Designing an antibody against a VRR-NUC domain-containing protein

The target is a VRR-NUC domain-containing protein. The site lies mainly on helices near the two ends of the sequence shown, with a few loop residues alongside. Every structure and outcome here comes from computer models of the interface, not from measurement.

Target: METAFLGQVLELAAIYGWQAAHFRPALTGRGWRTPVQGSLGKGWPDLVLIRGTRLIFVELKASKGKLHPDQERVLNLLGQAAEIHVWFPADFDRIVETLR

Starting antibody Fv: VH: QVQLVQSGAEVKKPGSSVKVSCKASGYTFSGFQIHWVRQAPGQGLEWIGVILIFVGIAAYNQKFKGRATITADKSTSTAYMELSSLRSEDTAVYYCARTSFDEELGVFYMSVWGQGTLVTVSS VL: QIQLTQSPSSLSASVGDRVTITCSASSSVSSVYWYQQKPGKAPKAWIYKTSNLASGVPSRFSGSGSGTDYTLTISSLQPEDFATYYCQQLSEGQLTFGGGTKVEIK

A model of the two together, with the target as the first chain:
């Protein structure tokens, strides 16, 4: 379900001219984690989208997913310098408007 | 398995419109993009546009914006491309193509193609 | 729109030859995609994201490049490789193809 949602967001981003980076979990010494080190590593968002001067960080959540405190902390820090979003599948109309 | 079957050849007069269909089978229709690509006799490939079926949003080659309309009917798993104000230079084989998504690389590519539909525009 | 120029437009080569086809973009692109088309048939996906072989593509094919200059290479040409090859890019929501390179077996 999150994989289908991820693909849908990336598909839309591509036809609206965005460049994207997707951060996938990998097996680490502490189990499955996003392979981002440093003080921002725990809670790092799923996507970075760039188009022209716009830089967007996105956390993708399943329909019943919750924003983890570490994710909230990292997004708040990033939000001081960039656009940030937490997107659920139900948000898709808003996602379209944002990426248009 | 995964299959795209297009409507049959058409002969049209200049100034008219044509609507080509592309019926999909063997997969979940709404989960993939459908592109439309044409090829004039003896010529290369030319992109017309794409539809993101899950939201019904289409994007077009600027050359065709205003003449091309790409739609889909989820209930029949069929995509359509309509081209209006036809001219002789619109004579071509029209293809539909479905993408595959490589999740690891985060890219889409046109992996499954229909058989093509010859549209001939002549007076 | 970014224009893709393929070179050569056609070539003839012998079985076993190394064949290189180029695709030059009018401005920098992140990657290109290659399609093989045989006469009377629909195109087939061949190489995606510059260097990744589509399912069923023989290992004698390879792709490389960056920026504006990309290549498709056949290390040892086989009779079944007779076809036209098209490069493709997608940038800023606009998808374009190269003009094609026709490969003939001599």
């Amino acid at each position: 379900m999150e994989t289908a949602f991820l693909g849908q967001v990336l598909e839309l981003a591509a036809i609206y001219g965005w460049q994207a980076a997707h951060f996938r979990p990998a097996l680490t010494g502490r189990g499955w984690r996003t392979p981002v080190q440093g003080s921002l590593g725990k809670g790092w968002p799923d996507l970075v989208l760039i188009r022209g001067t716009r830089l967007i960080f996105v956390e993708l959540k399943a329909s019943k997913g919750k924003l983890h405190p570490d994710q909230e902390r990292v997004l708040n820090l990033l939000g001081q310098a960039a656009e940030i979003h937490v997107w659920f599948p139900a948000d898709f109309d808003r996602i379209v408007e944002t990426l248009r | 398995q995964v299959q795209l079957v297009q409507s049959g050849a058409e002969v049209k007069k200049p100034g008219s419109s044509v609507k080509v269909s592309c019926k999909a089978s063997g997969y979940t229709f709404s989960g993939f993009q459908i592109h439309w690509v044409r090829q004039a006799p003896g010529q290369g490939l030319e992109w017309i546009g794409v539809i993101l079926i899950f939201v019904g949003i289409a994007a077009y080659n600027q050359k065709f914006k205003g003449r091309a309309t790409i739609t889909a009917d989820k209930s029949t798993s069929t995509a359509y491309m309509e081209l209006s104000s036809l001219r002789s230079e619109d004579t071509a084989v029209y293809y539909c193509a479905r993408t595959s998504f490589d999740e690891e690389l985060g890219v889409f590519y046109m992996s499954v193609w229909g058989q093509g539909t010859l549209v001939t525009v002549s007076s | 729109q970014i224009q893709l120029t393929q070179s050569p437009s056609s070539l003839s080569a012998s079985v076993g030859d190394r064949v290189t086809i180029t695709c030059s973009a009018s401005s920098s692109v992140s990657s290109v995609y290659w399609y093989q088309q045989k006469p009377g048939k629909a195109p087939k996906a061949w190489i995606y994201k510059t260097s990744n072989l589509a399912s069923g593509v023989p290992s004698r094919f390879s792709g490389s490049g960056s920026g504006t200059d990309y290549t498709l290479t056949i290390s040892s040409l086989q009779p079944e490789d007779f076809a036209t090859y098209y490069c493709q890019q997608l940038s800023e929501g606009q998808l374009t193809f190269g003009g094609g390179t026709k490969v003939e077996i001599k």

Antibody residues and edits are marked HC for the heavy chain or LC for the light chain, and unmarked residues are the target's. Numbering is sequential along each chain.

What happens with HC F32T, L52I and F54M? HC F32 has no steady target contact, HC L52 rests on E11, L12 and I15, and HC F54 meets Q8 and F92. Predicted affinity decreases sharply. The mutant cannot be placed reliably, so contacts offer no explanation, though losing two aromatic rings may unsettle the loops.

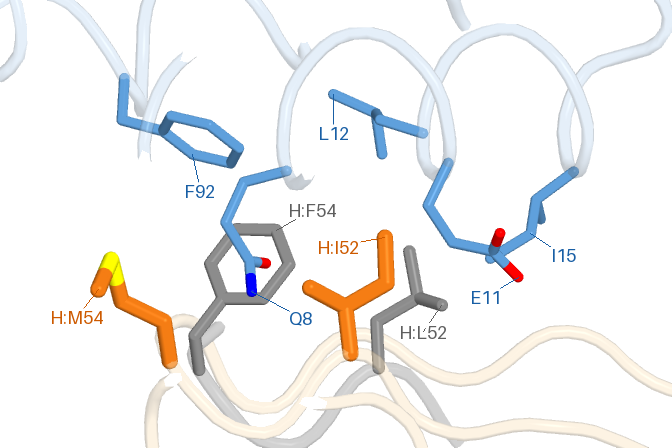
HC L52I and F54M near Q8, E11, L12, I15 and F92, with old side chains gray, new ones orange and target residues blue. Throughout, dashed lines are the polar contacts of just the one model drawn; only those that persist from model to model count as bonds in the text.

How about HC I57D and M110L, when the isoleucine touches V96 and the methionine has no steady partner? Predicted affinity increases, making this the running best. HC D57 hydrogen-bonds to Y16 and forms a salt bridge with R100. That charge pair is the likelier cause, since HC L110 makes no steady contact.

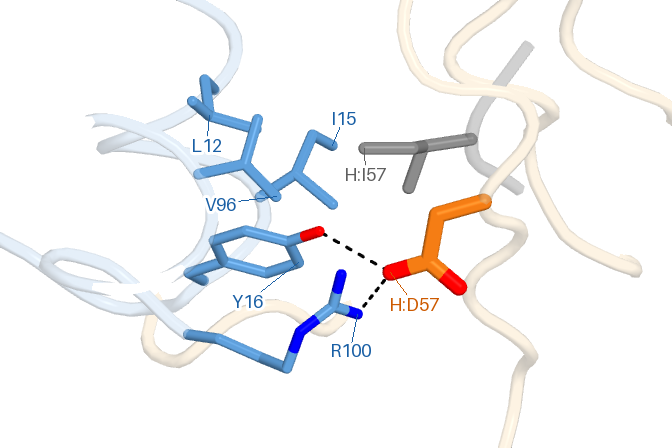
HC I57D with Y16, V96 and R100.

What follows from HC V50F, F54T, V55L and E103T? The first three residues cover I15, F92 and V96, while the glutamate touches T3 and pairs with R24. The set is predicted to be strongly deleterious. No dependable pose emerges, leaving crowding and a lost salt bridge as guesses.

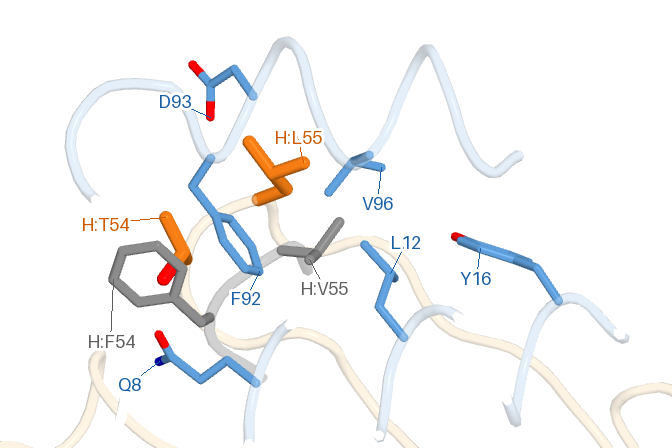
HC V55L and F54T near Q8, F92, D93 and V96.

What of HC G31D, Q33N and F54R, where the glycine grazes Q8, the glutamine lies against E11 and the phenylalanine against F92? These edits are expected to help and are carried forward. HC D31 makes a backbone hydrogen bond with Q8, HC N33 and HC H35 hydrogen-bond to E11, and HC R54 still touches F92. The richer polar network probably contributes, though no edit is tested alone.

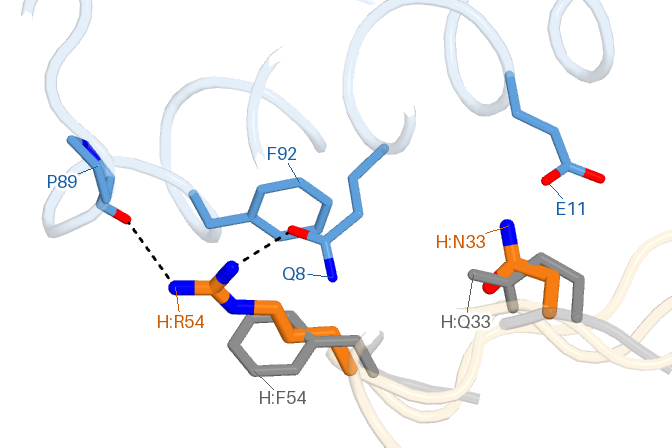
HC F54R and Q33N with Q8, E11, P89 and F92.

How do HC S30A, HC D31E and LC G93R fare? Both heavy-chain residues make backbone hydrogen bonds with Q8, and the glycine skims A14, I15 and G17. Predicted affinity decreases. HC A30 loses its bond, while LC R93 reaches Y16 but may be repelled by the nearby R51.

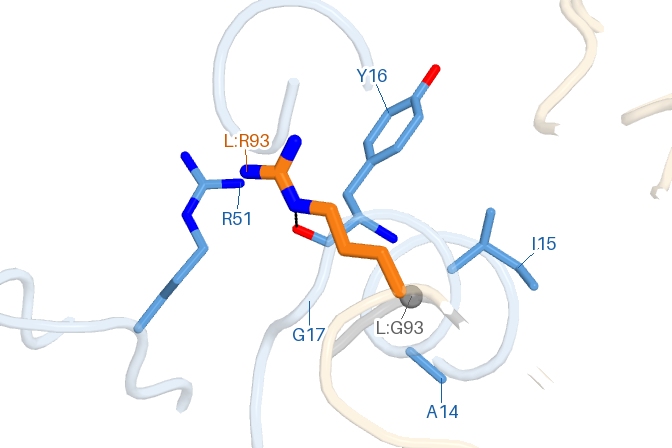
LC G93R with Y16, G17 and R51.

And HC S30H, V50M and F101L, replacing a serine bonded to Q8, a valine on I15 and a ring across L6, G7 and L10? This mutant is expected to hurt binding. The Q8 bond survives and HC M50 adds contact with E11, but HC L101 misses L10, suggesting that the ring's reach matters.

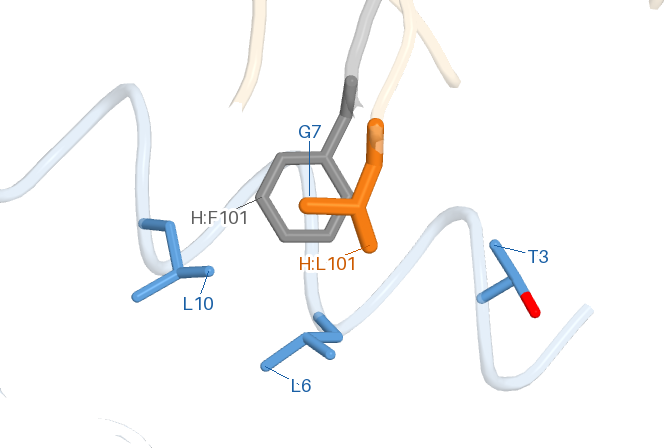
HC F101L with T3, L6, G7 and L10.

What comes of HC S30N with LC L90I and E92T? The old residues respectively bond to Q8, touch I15 and brush G17. The combination is predicted to be neutral and is not kept. HC N30 gives up the bond and LC I90 contacts A14 instead, so these positions may have some latitude.

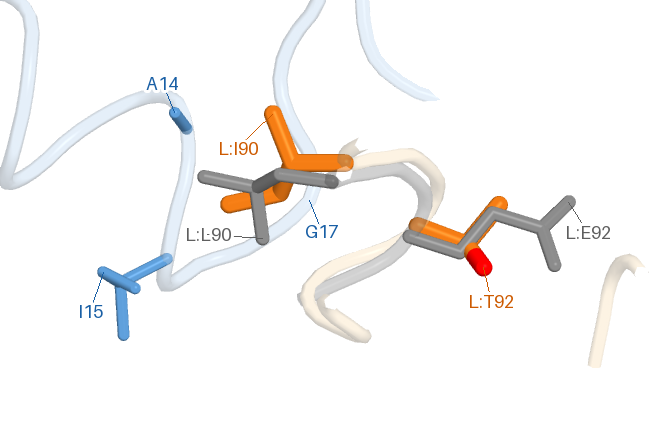
LC L90I and E92T beside A14, I15 and G17.

Where do HC S30T, L52F, I53L and V55N lead? The serine bonds to Q8, the leucine touches I15 and Y16, the isoleucine has no steady contact, and the valine meets V96. Predicted affinity increases, and the mutant becomes the running best. HC F52 spans L12, I15, Y16 and F92, while HC N55 touches F92 and hydrogen-bonds to D93. A better-filled hydrophobic patch with a polar bond at its rim plausibly explains the joint gain.

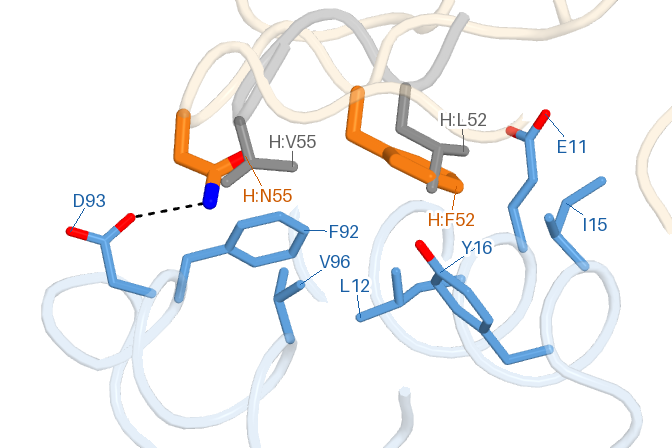
HC L52F and V55N with L12, I15, Y16, F92 and D93.

What do HC E104D and LC S31G do, given a glutamate making a backbone hydrogen bond with R24 and a serine without steady contacts? Predicted affinity stays about level, and the running best stands. HC D104 adds a salt bridge with R24, perhaps worth little because water competes for both charges.

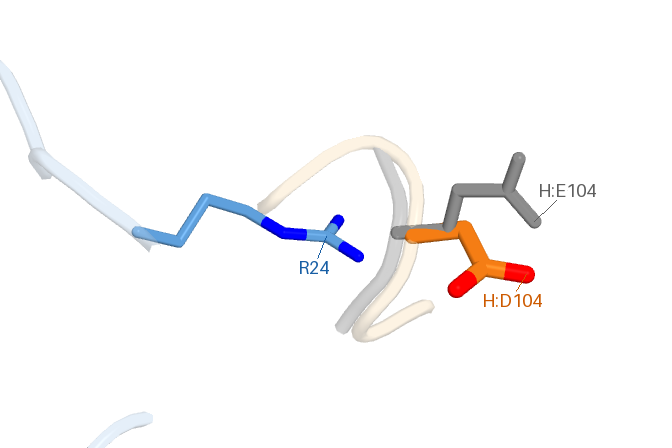
HC E104D beside R24.

How does HC F52L go with LC L90I? The ring covers L12, I15, Y16 and F92, and the light-chain leucine meets A14 and I15. The pair is predicted to be deleterious. HC L52 only grazes the patch, and LC I90 loses I15. Since LC L90I appeared in a neutral mutant, the missing ring is the stronger suspect.

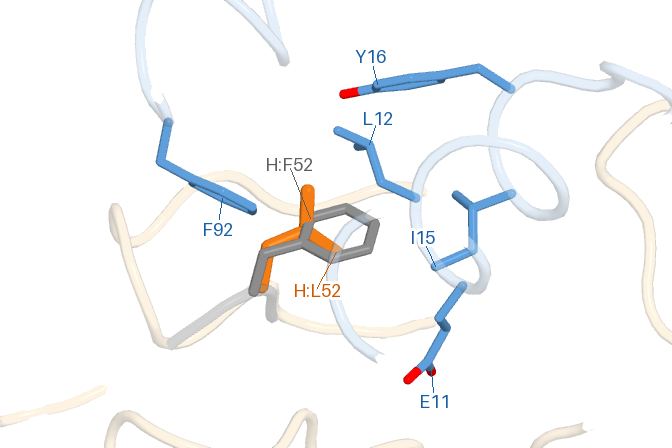
HC F52L with L12, I15, Y16 and F92.

What about HC N55L, A59L and F101D with LC G93K? The asparagine meets F92 and D93, the phenylalanine covers L6, G7 and L10, and the alanine and glycine brush the area around I15. A large decrease in predicted affinity follows. The pose shifts, and although both leucines find hydrophobic partners, HC D101 holds no steady contact. Its charge probably suits that nonpolar surface poorly.

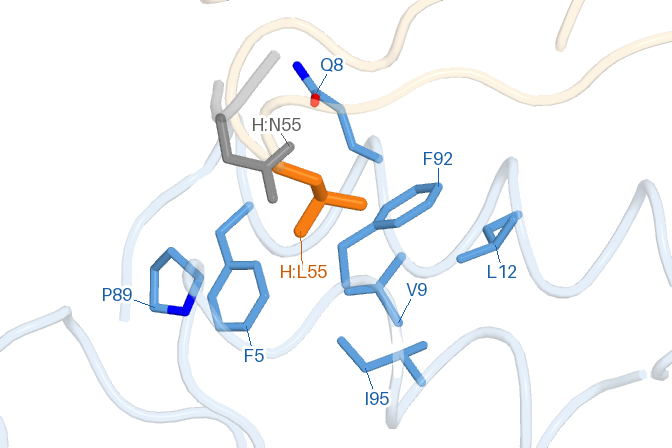
HC N55L near F5, Q8, P89 and F92, with the old binder laid onto the new pose.

What results from HC N33D, N55R, F101L and E104R? The asparagines bond to E11 and D93, the ring spans L6, G7 and L10, and the glutamate bonds to R24. These edits are expected to hurt greatly. HC R55 gains a salt bridge with D93, but HC D33 faces E11, HC R104 faces R24, and HC L101 retains only G7. Two like-charge encounters and thinner packing likely outweigh the bridge.

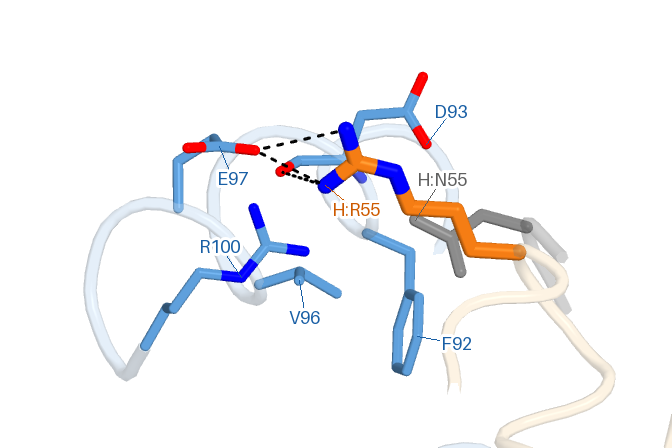
HC N55R near F92, D93 and V96.

How does HC E104D fare alongside HC S111G, when only the glutamate has a steady partner, R24? The mutant is predicted to be neutral and is set aside. HC D104 keeps the backbone hydrogen bond, suggesting that either acidic side chain serves.

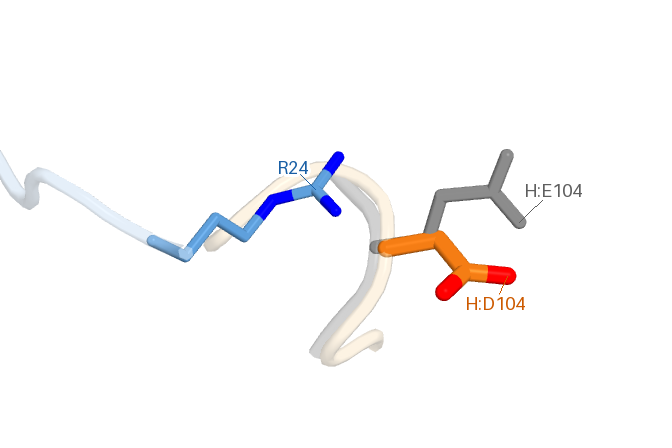
HC E104D with R24.

What is the effect of HC F32T, F52D and F108Y? The first ring brushes Q8, the second fills the patch around L12, and the third lies on E11 and A14. Predicted affinity decreases steeply. Without a trustworthy pose the cause is uncertain, but burying aspartate among hydrophobic residues is generally costly.

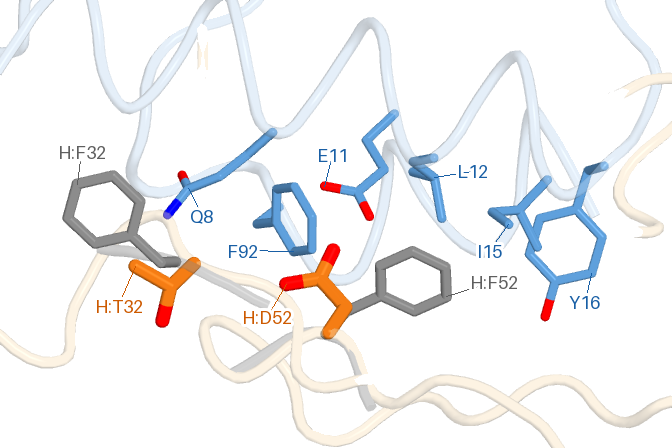
HC F52D and F32T near Q8, L12, I15, Y16 and F92, with the mutant laid onto the earlier design's pose.

And HC F52M, N55P and E103Q with LC G93R? In order, the old residues cover the L12 patch, meet F92 and D93, bond to T3, and skim A14, I15 and G17. Together the edits are predicted to be highly deleterious. HC Q103 keeps T3, but HC M52 loses F92, HC P55 loses F92 and D93, and LC R93 again approaches R51. Any of those three could contribute.

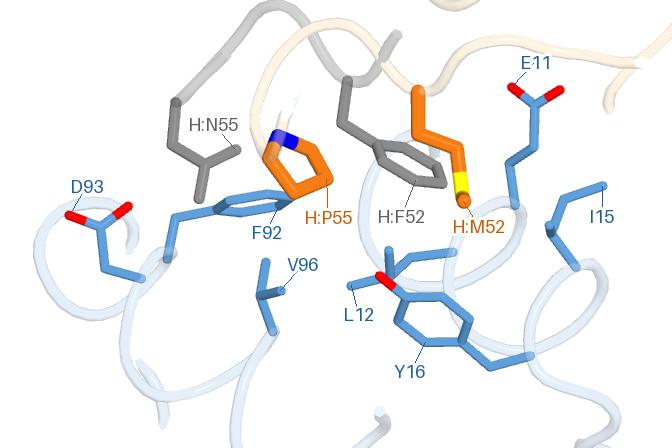
HC F52M and N55P with L12, Y16, F92, D93 and V96.

What happens with HC F52L, R54L and E104D plus LC L95Y? The ring covers the L12 patch, the arginine bonds to Q8 and touches F92, the glutamate bonds to R24, and the light-chain leucine has no steady contact. This is expected to hurt badly. LC Y95 gains a hydrogen bond to E11, but HC L52 retains only I15, HC L54 lacks the Q8 bond, and HC N55 loses its bond to D93. A loosened grip by this heavy-chain loop probably dominates.

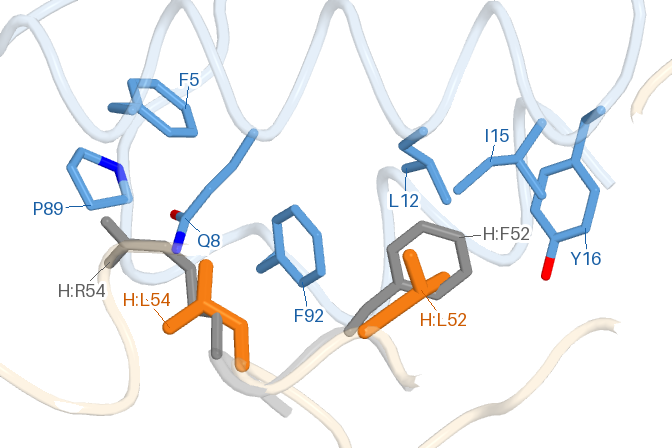
HC F52L and R54L with Q8, L12, I15, Y16 and F92.

The best design overall carries HC S30T, G31D, Q33N, L52F, I53L, F54R, V55N, I57D and M110L. Its interface is confidently modelled, and its predicted affinity is far above that of the start.

Final design: VH: QVQLVQSGAEVKKPGSSVKVSCKASGYTFTDFNIHWVRQAPGQGLEWIGVIFLRNGDAAYNQKFKGRATITADKSTSTAYMELSSLRSEDTAVYYCARTSFDEELGVFYLSVWGQGTLVTVSS VL: QIQLTQSPSSLSASVGDRVTITCSASSSVSSVYWYQQKPGKAPKAWIYKTSNLASGVPSRFSGSGSGTDYTLTISSLQPEDFATYYCQQLSEGQLTFGGGTKVEIK

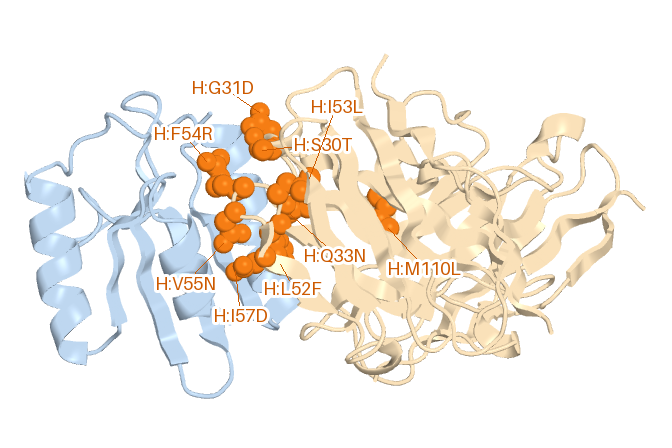
The final complex, with the target pale blue, the binder pale orange and side chains that differ from the start as orange spheres.

The predictions favor an interface carried mostly by the heavy chain, with phenylalanine at HC 52 over L12, I15, Y16 and F92, and at HC 101 over L6, G7 and L10. HC W47, HC V50, HC F108 and LC L90 extend the nonpolar cover across A14 and I15. Around this core they favor polar partners: HC T30, HC D31 and HC R54 for Q8; HC N33, HC H35 and HC T99 for E11; HC N55 for D93; HC D57 for R100; and either acid at HC 104 near R24. Although the evidence comes from combined edits, the predictions disfavor nonaromatic replacements at HC 52 or HC 101, and like charges beside E11, R24 or R51.